# Reshaping a minibinder for an AraC-type domain

The starting design is a 63-residue minibinder that lays a helix, a strand and a long loop across its target, an AraC-type arabinose-binding/dimerisation domain-containing protein from Cyanophyceae.

Target: MDSQIQFVDSHSLEPNPAVTAGRVIVSSQNLPWEGIYLEKGENEGFTPDDVTVTQHYFAVNTGPALEWEWKDGRTFKTHRYATGDIWVNPAGVPFSHRIQGHNQFLLLTLDPQKSSTSCPTNRC

Starting binder: MTLREAMLLLLEAAEDPEVEVEPDIPPIPPDVDPFDPDFVFTLYIKRPGEPVREVRVRVRSNN

Predicted structure:
């Protein structure tokens, strides 16, 4: 089963189905969870370019340490992504990565509408 | 609780389809350091017949 996380091209603002987080091992799809989605998965490389996620995106490396290229401004930089390390992308913030080879992860997305002002009365 | 610990807790909760989960999230700055964030959010986890469990999750490096 493929990842349910939808990546949106930051320029066209249309979904880019060629970008995928990979294969799903376990997910919270169809559970009574509101504003939150959990996915345990793996892929054989992940090279998104200038995409966003509409929800806050959190990743934890559950596999071996790897070298991660990510775009900081106009320049790709290398970051060592050890087991247990995290990566965070706020909803709507563009990002680009280059990850080569097999990697394993936990992904969590949180709906920004569940912010600290998400009390049932229009934010209390 | 760390982000990793919370995700593992959620994996356990996902085994029971009657468990309900909902977050409460602070505003997250768009310029947060993606590899070294430091903020907190809350999970509300409800099992049938039990009071809601409130879990505070710290998102930071070396969780």
């Amino acid at each position: 089963m493929d990842s349910q996380i939808q990546f949106v091209d930051s320029h066209s603002l249309e979904p880019n189905p060629a970008v995928t987080a990979g294969r799903v091992i376990v997910s919270s799809q169809n559970l009574p969870w509101e504003g939150i989605y959990l996915e345990k998965g793996e892929n054989e490389g992940f090279t998104p370019d200038d995409v966003t996620v509409t929800q806050h995106y959190f990743a934890v490396n559950t596999g071996p340490a790897l070298e991660w290229e990510w775009k900081d401004g106009r320049t790709f930089k290398t970051h060592r992504y050890a087991t247990g390390d995290i990566w965070v992308n706020p909803a709507g913030v563009p990002f680009s990565h280059r990850i080569q080879g097999h990697n394993q992860f936990l992904l969590l997305t949180l709906d920004p509408q569940k912010s600290s002002t998400s009390c049932p009365t229009n934010r209390c | 609780m760390t982000l990793r610990e919370a995700m593992l807790l959620l994996l356990e909760a996902a085994e029971d389809p009657e468990v309900e989960v909902e977050p409460d999230i602070p505003p997250i700055p768009p310029d947060v350091d993606p590899f070294d964030p430091d903020f907190v959010f809350t999970l509300y986890i409800k099992r049938p017949g039990e009071p809601v469990r409130e879990v505070r999750v710290r998102v930071r490096s070396n969780n």

The binder's helix sets Leu3, Met7 and Leu11 on a hydrophobic target surface that includes Leu38, Phe58, Val60 and Leu106. Its first strand runs past target Glu34 and Lys114, and the following loop reaches the target's Trp68, Trp70 and Trp87.

Each design changes the template, meaning the best design so far. All structures and effects are computed rather than measured, with outcomes drawn from comparing predicted interfaces.

## 1. L10Q, L11M, I25Y and P34Y

Binder Leu10 touches target Trp33, Leu11 the Leu38 patch, Ile25 Leu110, and Pro34 Trp87. With these four changes, the predicted interface is likely worse than the template's. The binder shifts, and its Tyr34 hydrogen-bonds to target His56 but lacks proline's backbone bond to Val88. That loss may contribute, though no change is isolated.

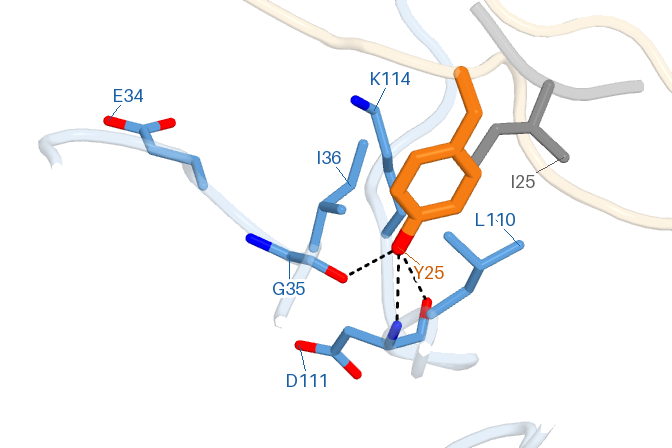
I25Y near target Gly35, Leu110 and Asp111, with the old binder overlaid on the new pose (old side chain gray, new orange, target blue). Only one of the repeated predictions is pictured each time, with dashes for its possible hydrogen bonds; the text counts only contacts that most of the models share.

## 2. L10I, L11Q, P27Y and P30Y

The two leucines meet target Trp33 and the Leu38 patch, while both prolines are largely free. This design matches the template in predicted binding. Ile10 adds target Leu38 and Leu108, whereas Gln11 keeps only Leu38, so gains and losses may cancel.

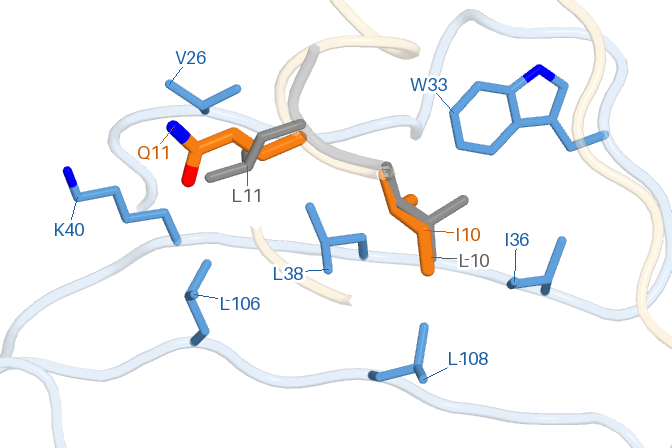
L11Q and L10I near target Trp33, Leu38 and Leu108.

## 3. F35Y

Binder Phe35 sits among target Trp68, Trp70, His79 and Trp87. After F35Y, the binder is predicted to hold on about as tightly as the template. Tyrosine keeps Trp70 and hydrogen-bonds to the target's Arg80 backbone, perhaps offsetting the lost packing.

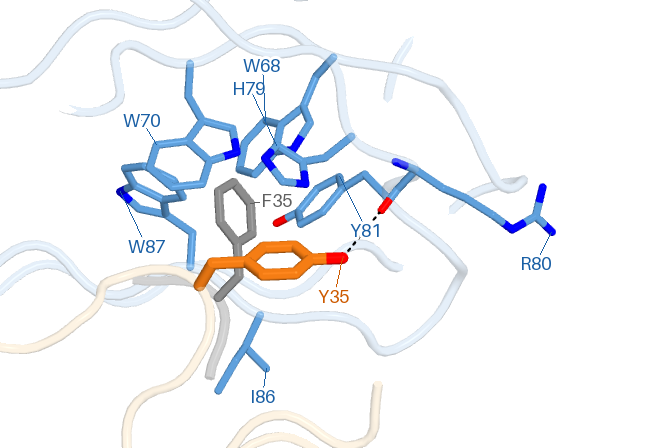
F35Y near target Trp70, Arg80 and Trp87.

## 4. L3I, P17A, V19I and P29M

Binder Leu3 rests on target Phe58, Val60 and Ile86, and the other three only graze the surface. These changes probably make no difference to modelled binding. Ile3 retains just Ile86, but Met29 reaches target His56 and Ile19's backbone bonds to target Trp33, possibly compensating.

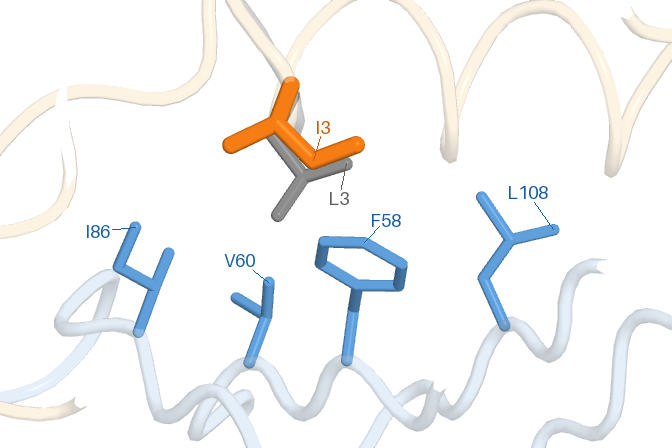
L3I near target Phe58, Val60 and Ile86.

## 5. A14K

Ala14, on the binder's helix, touches target Trp33. A14K seems to leave predicted affinity where it was. Lysine adds target Val26 and Ser27, but binder Leu11 loses Val26 and Lys40, suggesting that contact is merely redistributed.

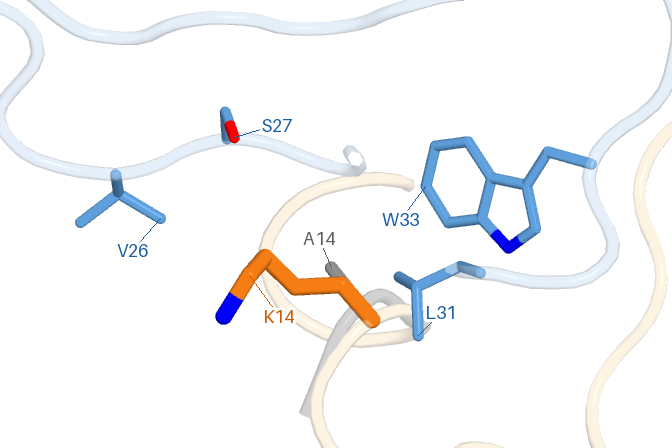
A14K near target Val26, Ser27 and Trp33.

## 6. P23A

Pro23, in the binder's first strand, lies against target Gly35, Ile36, Leu110 and Lys114. The computed interface with P23A is likely as good as the template's. Alanine makes only glancing contact, so the ring's packing appears dispensable.

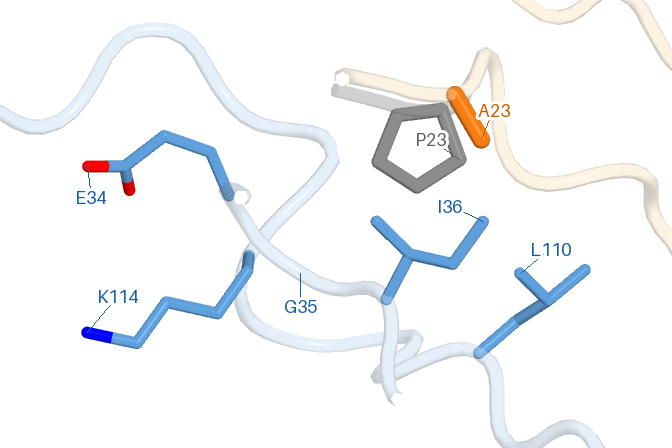
P23A near target Ile36, Leu110 and Lys114.

## 7. F35M

Binder Phe35 occupies the target's tryptophan-rich cluster. Carrying F35M, the binder outperforms the template in predicted binding, and this design becomes the template. Methionine keeps all of phenylalanine's partners and adds target Tyr81. Its flexible chain and polarizable sulfur may fit among these aromatics better than a rigid ring does.

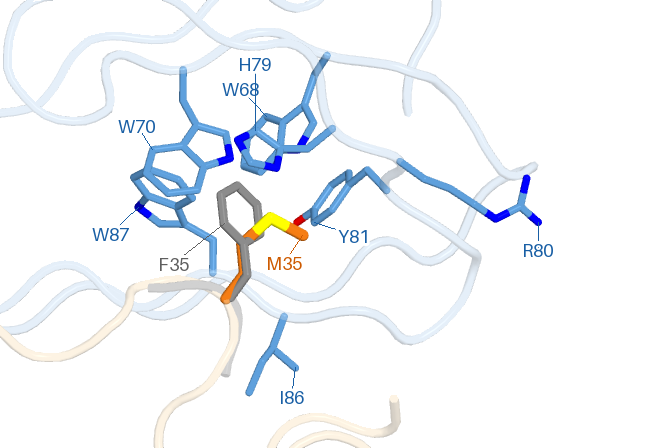
F35M among target Trp68, Trp70, His79, Tyr81 and Trp87.

## 8. I28A

Ile28, in the binder's loop, leans on target His56 and Pro90. After I28A, the binder is expected to grip more loosely than the template. Alanine makes no lasting contact, probably because a methyl group cannot span the gap.

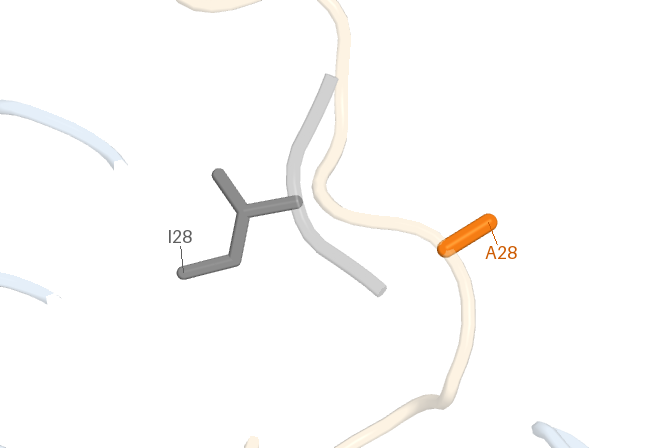
I28A, with the old binder overlaid on the new pose and no target residue near enough to draw.

## 9. P29E, P30T, P34E and L43H

Binder Pro34 touches target Trp70 and Trp87 and shares a backbone hydrogen bond with Val88. The other three make only faint contact. Together, the changes probably impair modelled binding severely. The binder shifts, and although His43 meets target Ile36, none of the new loop residues holds the target. Removing three prolines may leave the loop too floppy.

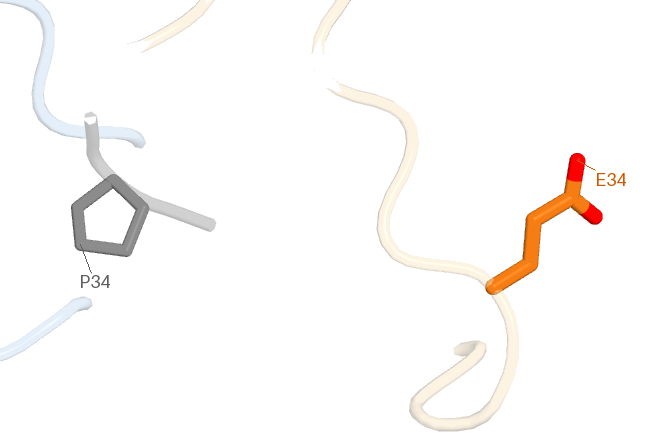
P34E, with the old binder overlaid on the new pose and no target residue within drawing range.

## 10. P23S

Binder Pro23 nestles by target Ile36 and Leu110. Predicted affinity appears unchanged by P23S. Serine only brushes target Glu34 and Leu110, while binder Pro26 picks up Leu110. As with alanine, a small residue seems sufficient.

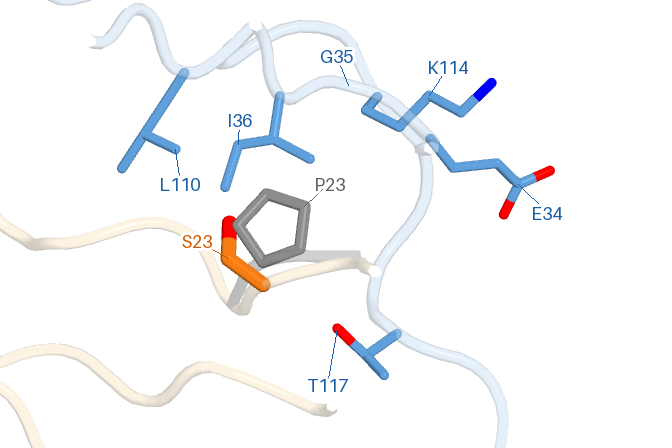
P23S near target Glu34, Ile36 and Leu110.

## 11. A13L, E22Y, I25V and V32I

Binder Ala13 grazes target Trp33, Glu22 forms a salt bridge with Lys114, Ile25 touches His56, Phe58 and Leu110, and Val32 meets Pro90. The predicted interface is likely better than the template's, and all four changes carry forward.

Tyr22 gives up the salt bridge and lies against target Glu34. Val25 keeps Leu110, Ile32 keeps Pro90, and Leu13 remains marginal. Removing a negative charge near target Glu34 may help, but the credit cannot be assigned to one change.

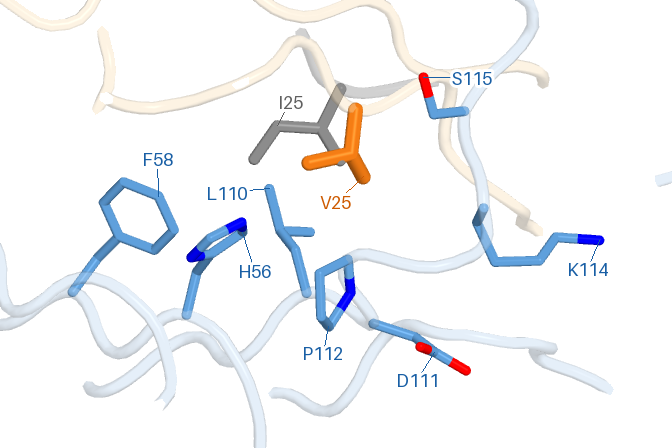
I25V near target Leu110, Lys114 and Ser115.

## 12. K46L

Lys46, on the binder's second strand, has no stable target contact. With K46L, the binder is predicted to outperform the template, which it now replaces. Leucine only skims target Thr121 and Cys124, but binder Tyr22 gains Cys119 and Pro120. An uncharged, hydrophobic side chain may let the target's tail, which carries Arg123, settle against the binder.

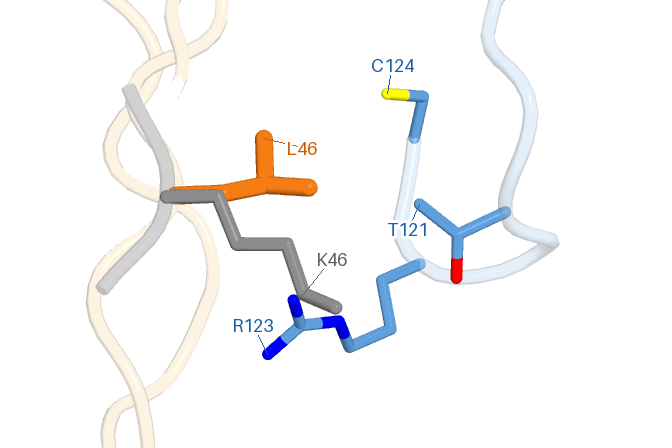
K46L near target Thr121, Arg123 and Cys124.

## 13. E20P, Y22L, P34S and L46R

Binder Glu20 brushes target Trp33, Tyr22 and Leu46 face the tail, and Pro34 bonds to Val88. After these changes, the modelled hold is far looser than the template's. Pro20 reaches target Pro32, but Leu22 loses Cys119 and Pro120, and Ser34 and Arg46 find no steady partner. Weakening both loop and tail contacts could explain the large drop.

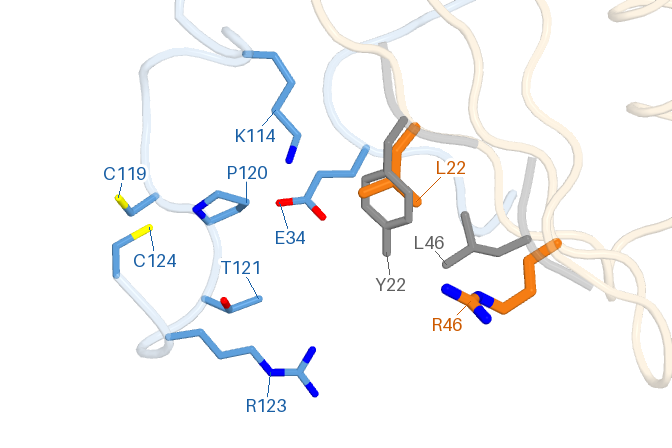
Y22L and L46R with target Cys119, Pro120 and Arg123.

## 14. I32A, P34L, M35R and L46K

Binder Ile32 covers target Val88 and Pro90, Pro34 and Met35 engage the aromatic cluster, and Leu46 skims the tail. This set probably does great harm to predicted binding. Leu34 touches target Pro90, while the other three disengage. The loop seems to lose its anchor, and charged arginine may be a poor substitute for methionine, though it is not tested alone.

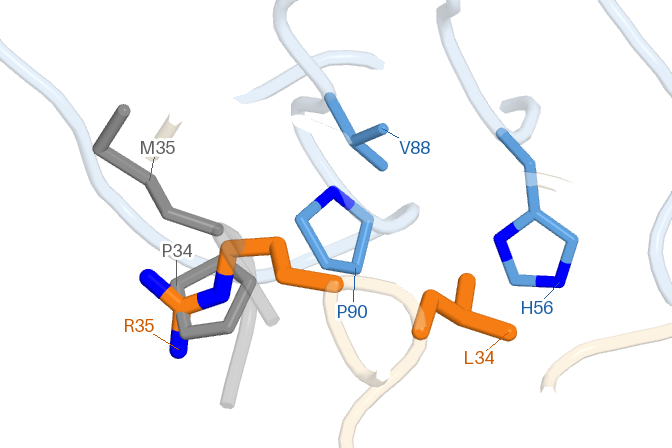
M35R and P34L with target His56, Val88 and Pro90, the old binder overlaid on the new pose.

## 15. P34G

Here binder Pro34, the partner of target Trp70, Trp87 and Val88, changes alone. P34G seems to leave predicted affinity lower. Glycine loses both the packing and the backbone bond, even as binder Pro30 gains contacts nearby. Proline probably supplies both a hydrophobic surface and the backbone shape needed to meet Val88.

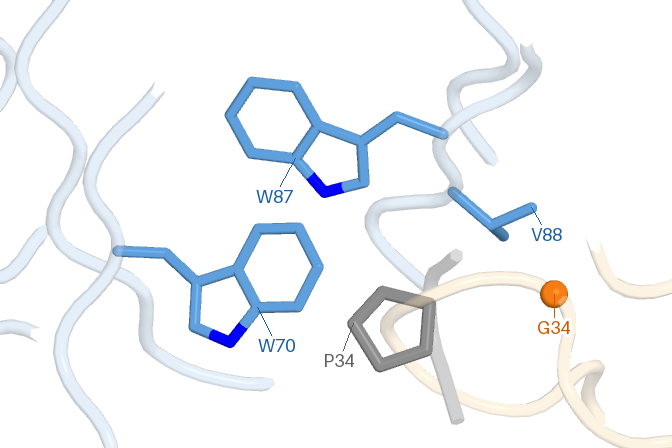
P34G near target Trp70, Trp87 and Val88.

## 16. N62Q

Asn62, near the binder's end, has no regular target partner. With N62Q, the computed interface is likely equal to the template's. The longer glutamine reaches target Gly84, a contact apparently too peripheral to matter.

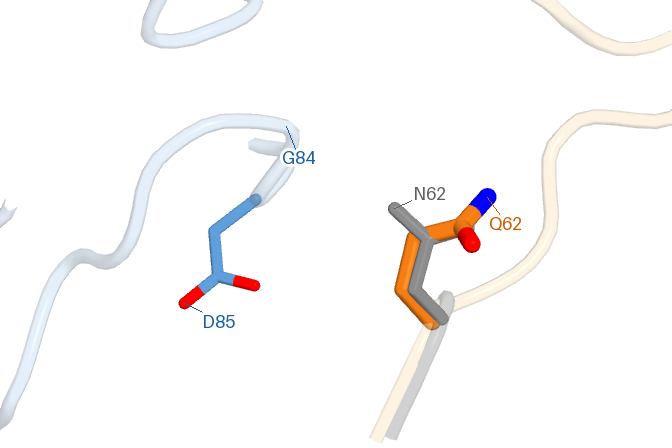
N62Q near target Gly84 and Asp85.

## 17. E20K

Binder Glu20 lightly touches target Trp33. Carrying E20K, the binder underperforms the template in predicted binding. Lysine meets target Pro32, but binder Val19 loses its backbone bond to Trp33, and Tyr22 loses the target's tail. These indirect losses may be responsible, though the contacts do not show why reversing the charge causes them.

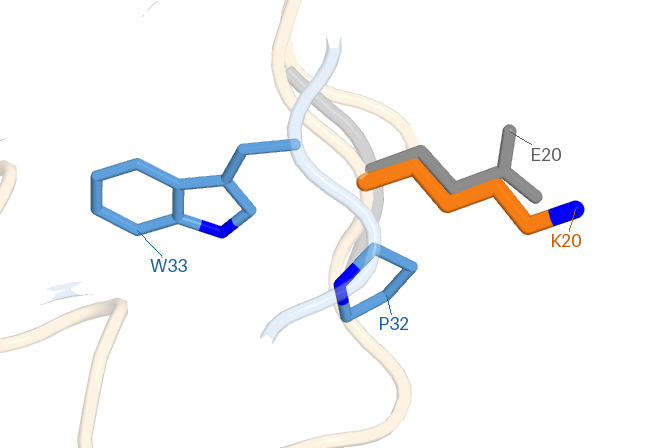
E20K near target Pro32 and Trp33.

## 18. V25I

Binder Val25 rests on target Leu110 and pairs with the Lys114 backbone. After V25I, the binder is expected to hold about as tightly as the template. Isoleucine keeps Leu110 and adds target His56, with its backbone bonding to Ser115. This neutral reversal suggests that the gain in design 11 comes from its other changes.

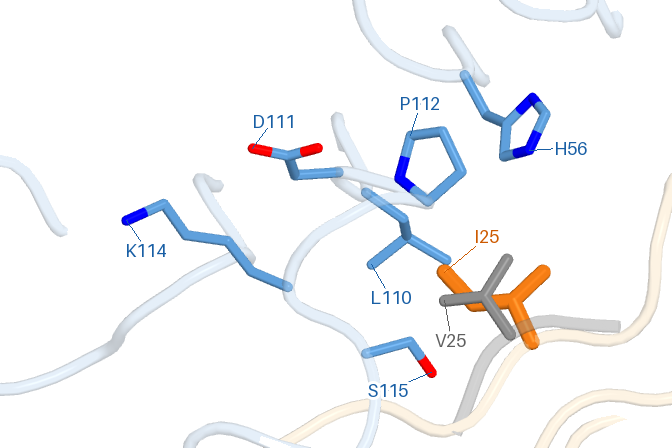
V25I near target His56, Leu110 and Ser115.

## What this target wants

The best overall is design 12, which carries A13L, E22Y, I25V, V32I, F35M and K46L. Its interface is confidently modelled, and its predicted binding is far better than the starting design's.

Final binder: MTLREAMLLLLELAEDPEVEVYPDVPPIPPDIDPMDPDFVFTLYILRPGEPVREVRVRVRSNN

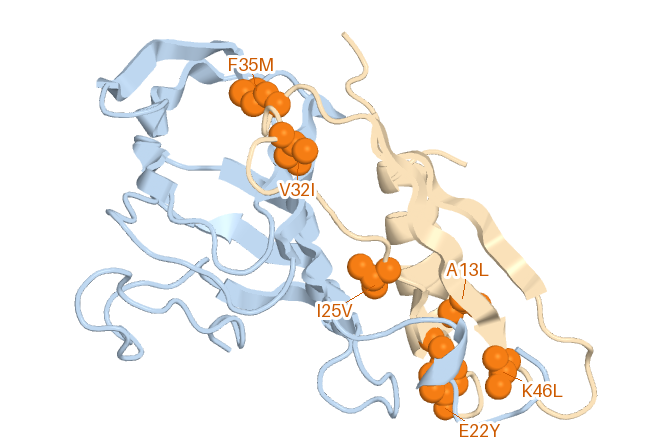
The final complex, with the target pale blue, the binder pale orange and side chains that differ from the start as orange spheres.

The predictions favor a hydrophobic binder loop: a bulky side chain at 28 against target His56 and Pro90, proline at 34 against Trp87 and Val88, and methionine at 35 in the aromatic cluster. The binder's helix covers the target's nonpolar strands with Leu3, Met7 and Leu11, although Met7 is never varied. Toward the target's tail, the predictions prefer leucine at binder position 46, apparently working with Tyr22.

Binder position 23 tolerates small residues, and 25 accepts valine or isoleucine. The changes to avoid are alanine at 28, lysine at 20 and, most consistently, replacing Pro34, since every design that does so has weaker predicted binding.